The target is blasticidin-S deaminase from Pseudomonadota: MERIELSPDDLSLIKEAEKIINQHYLEDWHHIAVACRGKSGKVYVSVNMDTYVGSMAVCAEPIAMGQAVLEGDVPFTTIVAVRKPRPSQDDQNMKVVSPCGKCREMIADYAPFSEVILNEEGELFKTPIQNILPYKYMSNKSKTERHK

The starting design is a 73-residue minibinder: NPMIERYRAKIAKVNRQIAAVRQEQIALFDRKMRGDIDKKSYMREYYRLRAEMSALYEKRKRYRKRLRQLEAQ

In silico complex, binder last:
Amino acid sequence: MERIELSPDDLSLIKEAEKIINQHYLEDWHHIAVACRGKSGKVYVSVNMDTYVGSMAVCAEPIAMGQAVLEGDVPFTTIVAVRKPRPSQDDQNMKVVSPCGKCREMIADYAPFSEVILNEEGELFKTPIQNILPYKYMSNKSKTERHK
Amino acid sequence: NPMIERYRAKIAKVNRQIAAVRQEQIALFDRKMRGDIDKKSYMREYYRLRAEMSALYEKRKRYRKRLRQLEAQ
Repeated sequence: MERIELSPDDLSLIKEAEKIINQHYLEDWHHIAVACRGKSGKVYVSVNMDTYVGSMAVCAEPIAMGQAVLEGDVPFTTIVAVRKPRPSQDDQNMKVVSPCGKCREMIADYAPFSEVILNEEGELFKTPIQNILPYKYMSNKSKTERHK
Repeated sequence: NPMIERYRAKIAKVNRQIAAVRQEQIALFDRKMRGDIDKKSYMREYYRLRAEMSALYEKRKRYRKRLRQLEAQ
């Protein structure tokens, strides 16, 4: 899998996500923040929305992406998710986490050239979205082009 | 050390090339969403641009490694 070294802009994106989750953390409700960089360079941020019915929870990625859509700023170029630990945990370091499978599908559809910032055992890097969603399903019969 | 400045210039050039390829990727996506390109042609250009970007990233990685070695002297 291709591993791309992070640029200063990528490190800044991580810091934006860290700032947002520090500001909005609420145990059991908000523990992940996402930052994505639109094609203009503008940064869109969000937090996850946990719910009592776990299947209804909304990841942070769709929320940040939706803001970029509303601004006409897709495809976005880079996206990162950061998790803040529970206050009761000994390790209080925030960590970059991988997008879930649903979010990988959405990232690939809205920004097929985007790069996702990842963490493997403390090593930070980024990789094209296609590398974390092999053999992605594509429907030819049920989707028309957005601009027609 | 004149080699330090030379490698900084090489990296700056690669960064400009990366930015240019990124603009091509954005334009290709916009064509797809407008319906201005068929799927087969889109996928061919998609992989071409990804390969171009990967080559630039590898070149930049080599130059950054060399620069770090020079700066540690």

The site centres on the target's loop residues Pro112 and Phe113. The binder's first helix sets Gln25 and Leu28 against Phe113 and reaches target Pro75. Its second helix covers Phe113 with Tyr46, Leu49 and Arg50 and extends to target Glu2, Glu5 and Glu115. All structures and binding effects here are computed predictions, not laboratory measurements. Each round alters the parent, the best binder up to that point.

Q: What comes of threonine in place of Arg22, tyrosine in place of Phe29, phenylalanine in place of Arg50 and methionine in place of Arg60?

A: The set is predicted to be deleterious. Tyr29 adds a hydrogen bond to the backbone of target Tyr110, and binder Arg68 pairs with target Glu5. However, position 50 loses its salt bridges to target Glu2 and Glu115, and Thr22 only grazes target Thr77. These losses may outweigh the gains.

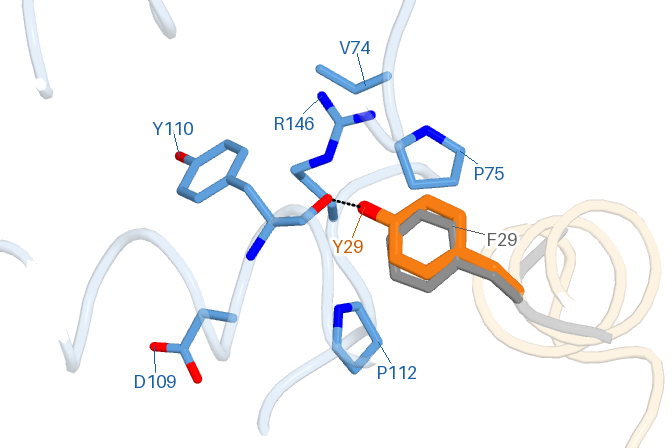
Tyrosine (orange) in place of Phe29 (gray), with target Pro75, Tyr110 and Pro112 (blue). These views use one predicted model apiece and draw its polar contacts as dashes; the text follows the consensus of the predictions, so the two can differ.

Q: What about alanine in place of Ile26, leucine in place of Tyr57, serine in place of Arg64 and histidine in place of Arg68?

A: This is predicted to be strongly deleterious, leaving no reliable complex. In the parent, Ile26 rests against target Lys39 and Pro75, Tyr57 covers target Ile4 and hydrogen-bonds to Glu115, and Arg64 pairs with target Glu5. Shortening all three plausibly loosens both helices.

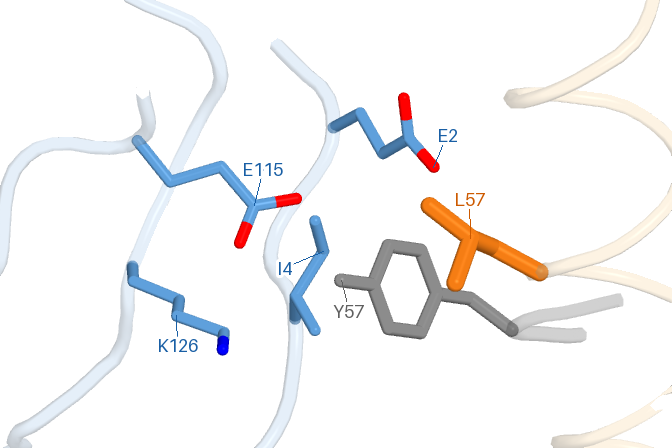
Leucine in place of Tyr57, with target Ile4 and Glu115.

Q: And histidine in place of Lys32, with valine in place of Arg60?

A: The pair is predicted to be neutral, so the parent stays. His32 gains contact with target Thr144, while binder Met33 leaves target Arg146 and position 60 loses a faint touch on target Glu5. These small changes may cancel.

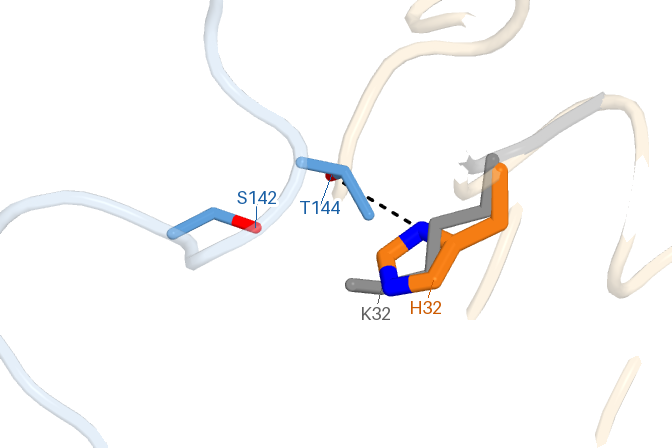
Histidine in place of Lys32, with target Ser142 and Thr144.

Q: What follows from glutamate in place of Asp30, tyrosine in place of Lys32, histidine in place of binder Lys39 and leucine in place of Arg68?

A: Together they are predicted to be beneficial, and all four enter the parent. Glu30, one carbon longer than aspartate, forms a salt bridge with target Lys39. Tyr32 lies against target Ser142. His39 trades a hydrogen bond to target Asn140 for one to the Ser139 backbone and nestles along that loop. The backbone of binder Met33 also bonds to target Thr144, while Leu68 makes no lasting contact. No single substitution can take the credit.

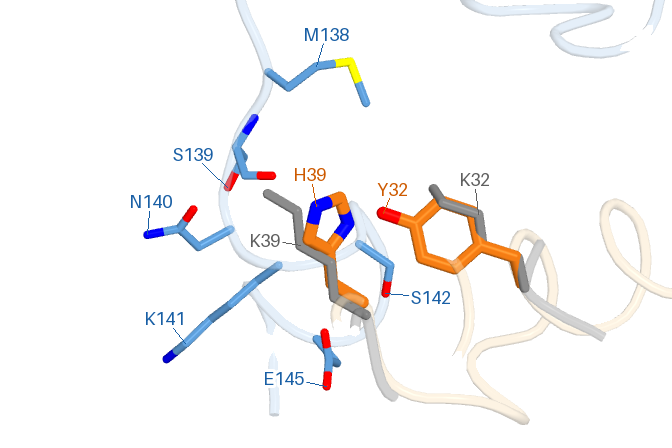
Histidine in place of binder Lys39 and tyrosine in place of Lys32, with target Ser139 through Ser142.

Q: How does leucine in place of Tyr46 fare, with alanine in place of Ser54?

A: The prediction is strongly deleterious, and the binder cannot be placed with confidence. Tyr46 lies against target Phe113 and hydrogen-bonds to target Gln130 and the Pro112 backbone, while Ser54 bonds to target Glu2. Neither replacement has a hydroxyl, which may explain the result.

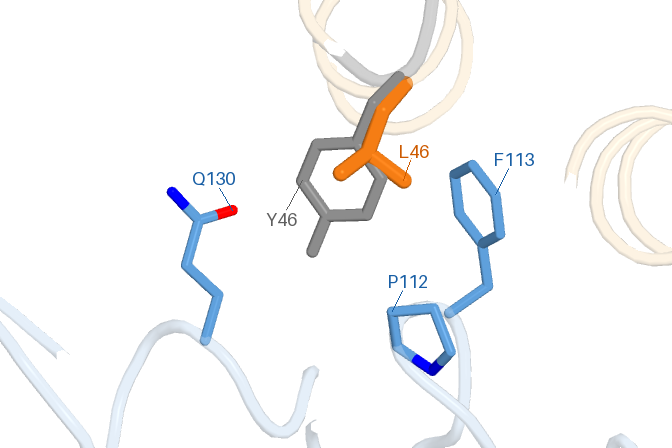
Leucine in place of Tyr46, laid onto the parent's pose, with target Pro112, Phe113 and Gln130.

Q: What of lysine in place of Arg22 and methionine in place of Arg64?

A: They are predicted to be deleterious. In this parent, Arg22 pairs with target Glu115 and bonds to the Phe113 backbone. Lysine keeps the charge but does neither, sitting near the target's like-charged Lys126. Met64 gives up the bridge to target Glu5, and contacts with target Ser139, Ser142 and Thr144 also lapse.

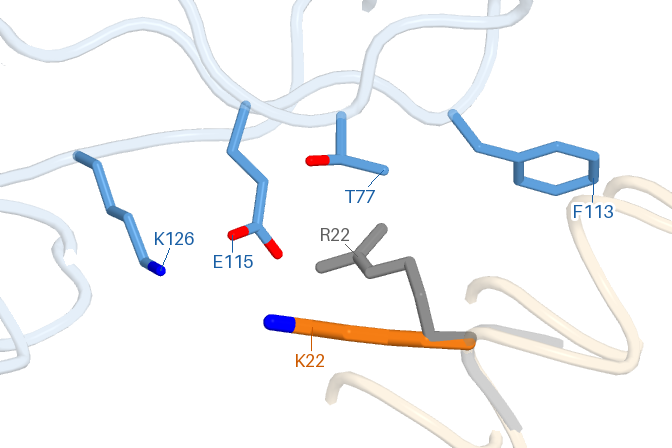
Lysine in place of Arg22, with target Phe113, Glu115 and Lys126.

Q: Suppose we put lysine in place of Glu30 and alanine in place of Arg34?

A: A strongly deleterious effect is predicted, with no dependable binding arrangement. Arg34 only brushes target Thr144, so the likelier cause is the charge reversal opposite target Lys39, which would turn attraction into repulsion.

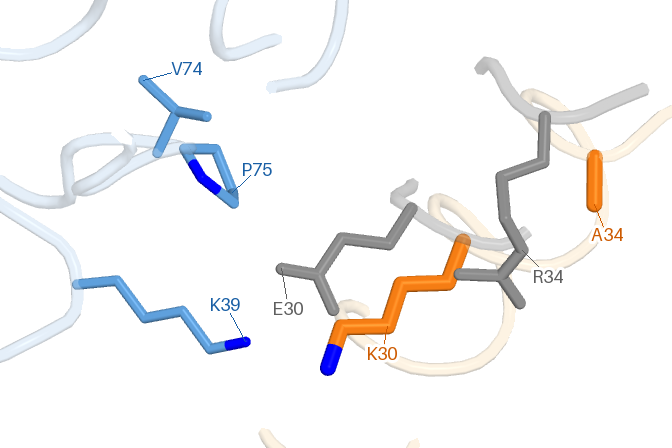
Lysine in place of Glu30 and alanine in place of Arg34, with target Lys39, Val74 and Pro75.

Q: Suppose instead glutamate in place of Lys40 and glutamine in place of Arg60?

A: This pair is predicted to be beneficial, and both join the parent. Neither new side chain holds onto the target, and of the old ones only Arg60 skims it, at Ile4 and Glu5. The contacts do not explain the gain.

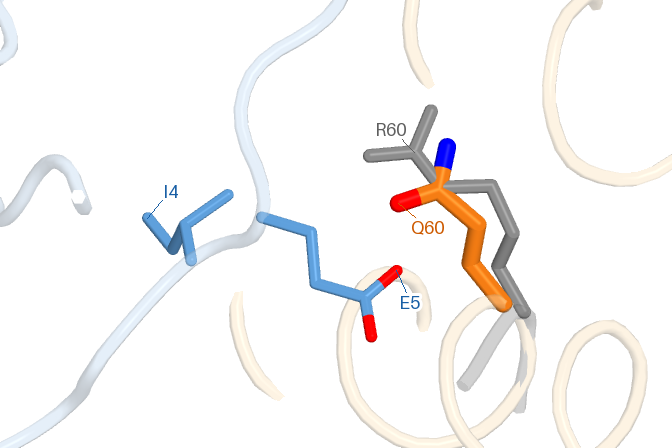
Glutamine in place of Arg60, with target Ile4 and Glu5.

Q: What happens with asparagine in place of Gln25, valine in place of Phe29, and leucine in place of both His39 and Tyr46?

A: The combination is predicted to be strongly deleterious, and the complex becomes uncertain. Three rings go at once: Phe29 from target Pro75, Tyr110 and Pro112, His39 from the target's Ser139 loop, and Tyr46 from the centre. Lost packing and hydrogen bonds probably both matter.

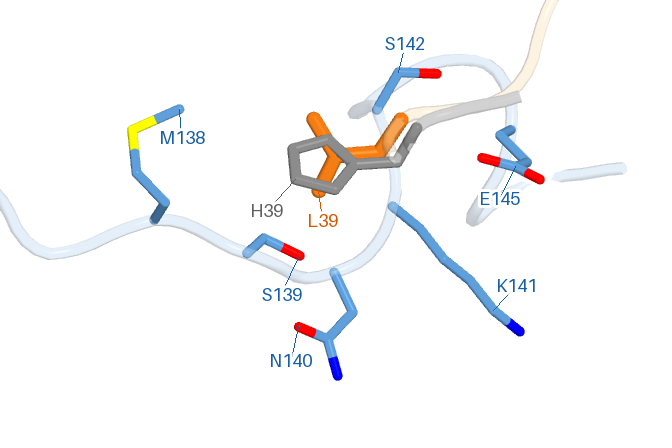
Leucine in place of His39, laid onto the parent's pose, with target Ser139, Asn140 and Lys141.

Q: And alanine in place of Tyr32, with tyrosine in place of His39?

A: These are predicted to be strongly deleterious, giving no trustworthy placement. The parent's Tyr32 and His39 hydrogen-bond to the target backbone at Ser142 and Ser139, respectively. Alanine is probably too short for this loop, and tyrosine may not fit where histidine does.

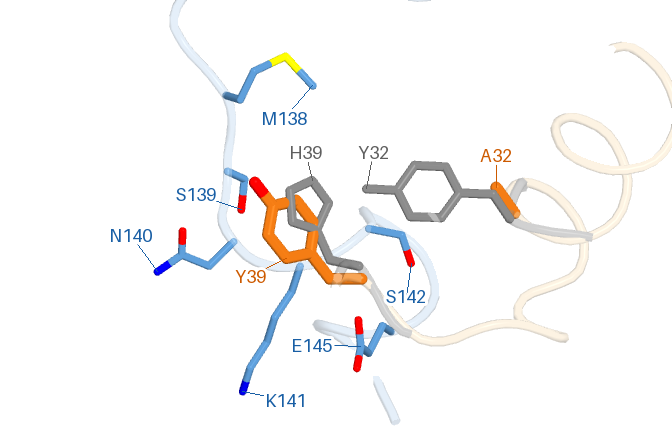
Alanine in place of Tyr32 and tyrosine in place of His39, laid onto the parent's pose, with target Ser139 through Ser142.

Q: How about asparagine in place of Gln25 and tryptophan in place of Arg34?

A: The predicted effect is deleterious. Asn25 still meets target Phe113, and Trp34 settles against target Arg146 and His147. But binder Tyr32 releases target Ser142, and binder Met33 loses its bond to target Thr144. The bulky ring may draw the target's tail into a less favorable position.

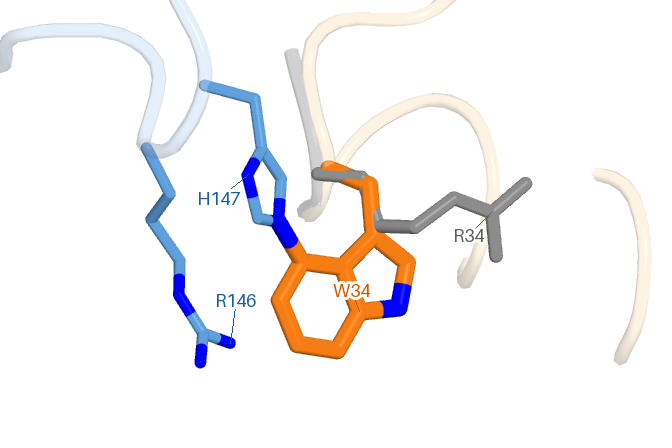
Tryptophan in place of Arg34, with target Arg146 and His147.

Q: What do glutamate in place of Arg22 and arginine in place of Lys61 do?

A: They are predicted to be strongly deleterious, and no convincing complex emerges. The change at 61 is conservative and peripheral, so suspicion falls on Glu22, which would face target Glu115 with a like charge.

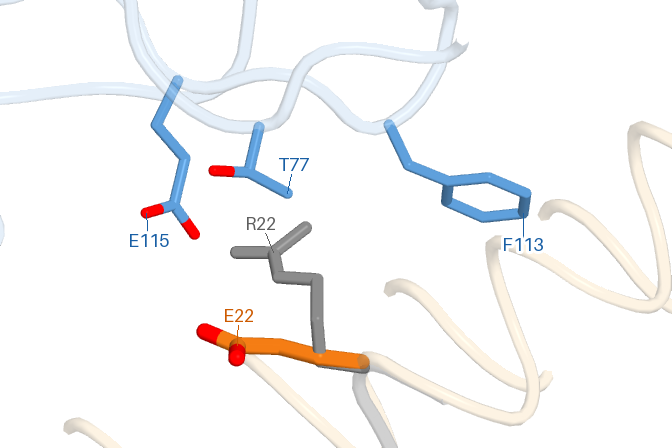
Glutamate in place of Arg22, laid onto the parent's pose, with target Thr77, Phe113 and Glu115.

Q: What about methionine in place of both Arg22 and Lys61, glutamate in place of Asp38 and lysine in place of Tyr46?

A: This round is predicted to be strongly deleterious, leaving the binder's position unresolved. Asp38 and Lys61 hardly reach the target, so losing Arg22 and Tyr46 around target Phe113 probably matters most.

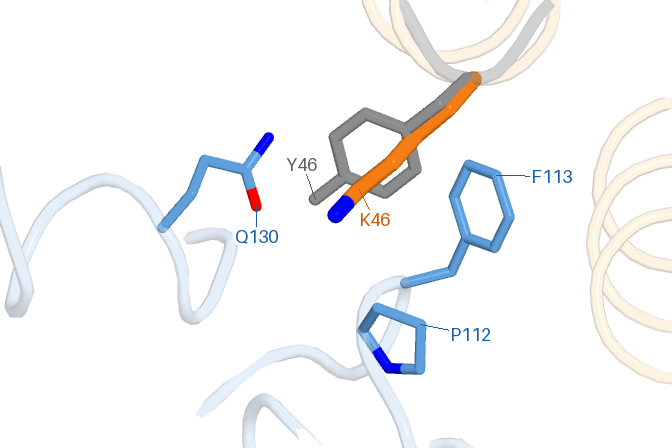
Lysine in place of Tyr46, laid onto the parent's pose, with target Pro112, Phe113 and Gln130.

Q: What comes of threonine in place of Ile26, isoleucine in place of Tyr46, alanine in place of Ser54 and valine in place of Lys61?

A: The prediction is strongly deleterious, without a reliable complex. Threonine would offer target Pro75 less nonpolar surface, and the Ile46 and Ala54 side chains cannot keep the hydrogen bonds to target Pro112, Gln130 and Glu2.

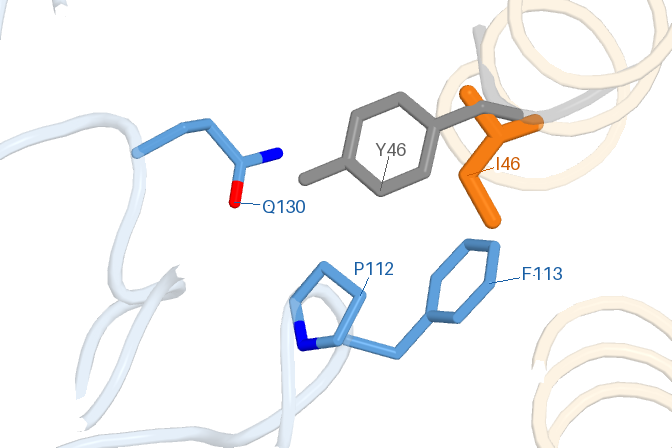
Isoleucine in place of Tyr46, laid onto the parent's pose, with target Pro112, Phe113 and Gln130.

Q: And tyrosine in place of Glu30, with isoleucine in place of Tyr46?

A: Together they are predicted to be strongly deleterious, with no clear docking. Tyr30 lacks the charge to pair with target Lys39, and branched isoleucine probably cannot stand in for a flat, hydrogen-bonding ring beside target Pro112.

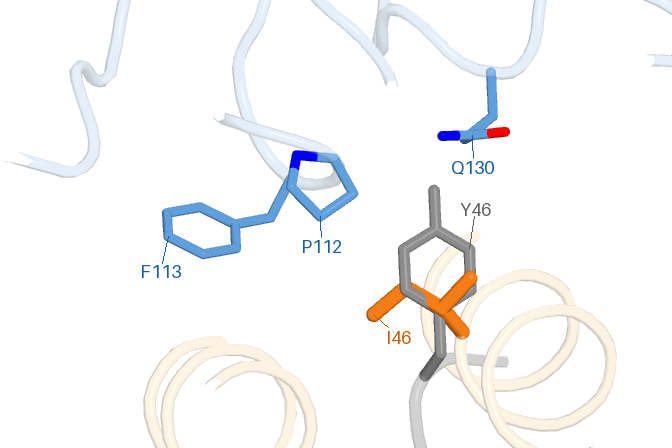
Isoleucine in place of Tyr46, with target Pro112, Phe113 and Gln130.

Q: How do aspartate in place of Gln25 and phenylalanine in place of Tyr57 fare?

A: A strongly deleterious effect is predicted, and the binder's placement is uncertain. Phe57 lacks the hydroxyl that bonds to target Glu115, while Asp25 would press a charge against target Phe113. Either could be responsible.

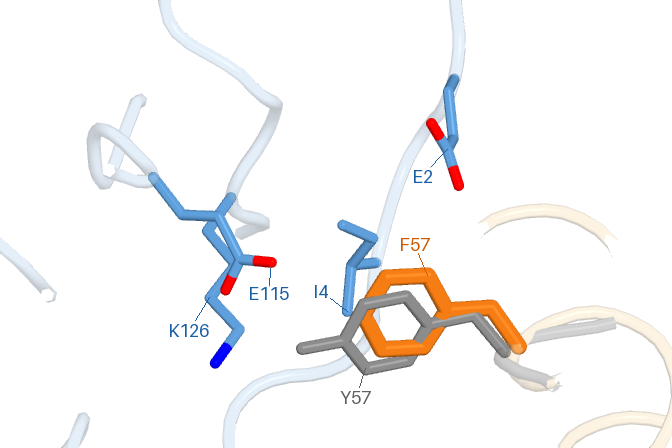
Phenylalanine in place of Tyr57, laid onto the parent's pose, with target Ile4 and Glu115.

The best design comes from the eighth round, carries Glu30, Tyr32, His39, Glu40, Gln60 and Leu68, and is predicted to be far better than the start, with a confidently modelled interface: NPMIERYRAKIAKVNRQIAAVRQEQIALFERYMRGDIDHESYMREYYRLRAEMSALYEKQKRYRKRLLQLEAQ

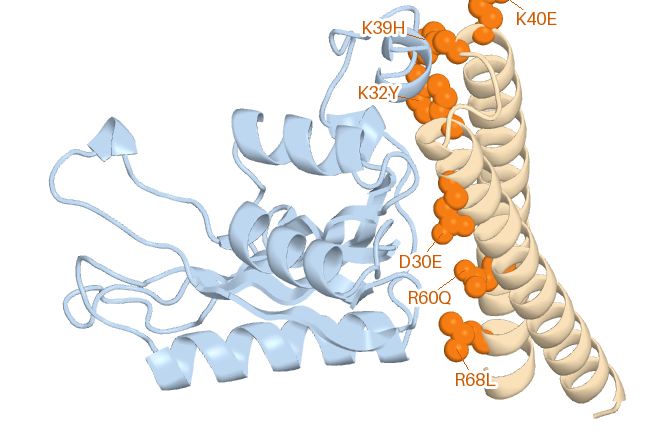
The final complex, with the target pale blue, the binder pale orange and side chains that differ from the start as orange spheres.

So what does this target want? Every round changes several residues, so lessons about single positions are inferences. The predictions favor a close, largely nonpolar cover over target Pro75, Pro112 and Phe113, supplied by binder Gln25, Ile26, Leu28, Phe29, Tyr46 and Leu49, with Tyr46 also hydrogen-bonding. For the target's glutamates, they favor arginines at binder positions 22, 50 and 64 and hydroxyls at 54 and 57. Binder Glu30 suits target Lys39, and the polar rings of binder Tyr32 and His39 suit the backbone of the target's Ser139 to Ser142 loop.

The predictions argue against reversing the charge at binder positions 22 or 30, trading Tyr46 for a nonaromatic residue, removing hydrogen-bonding hydroxyls, and adding bulk that displaces existing contacts.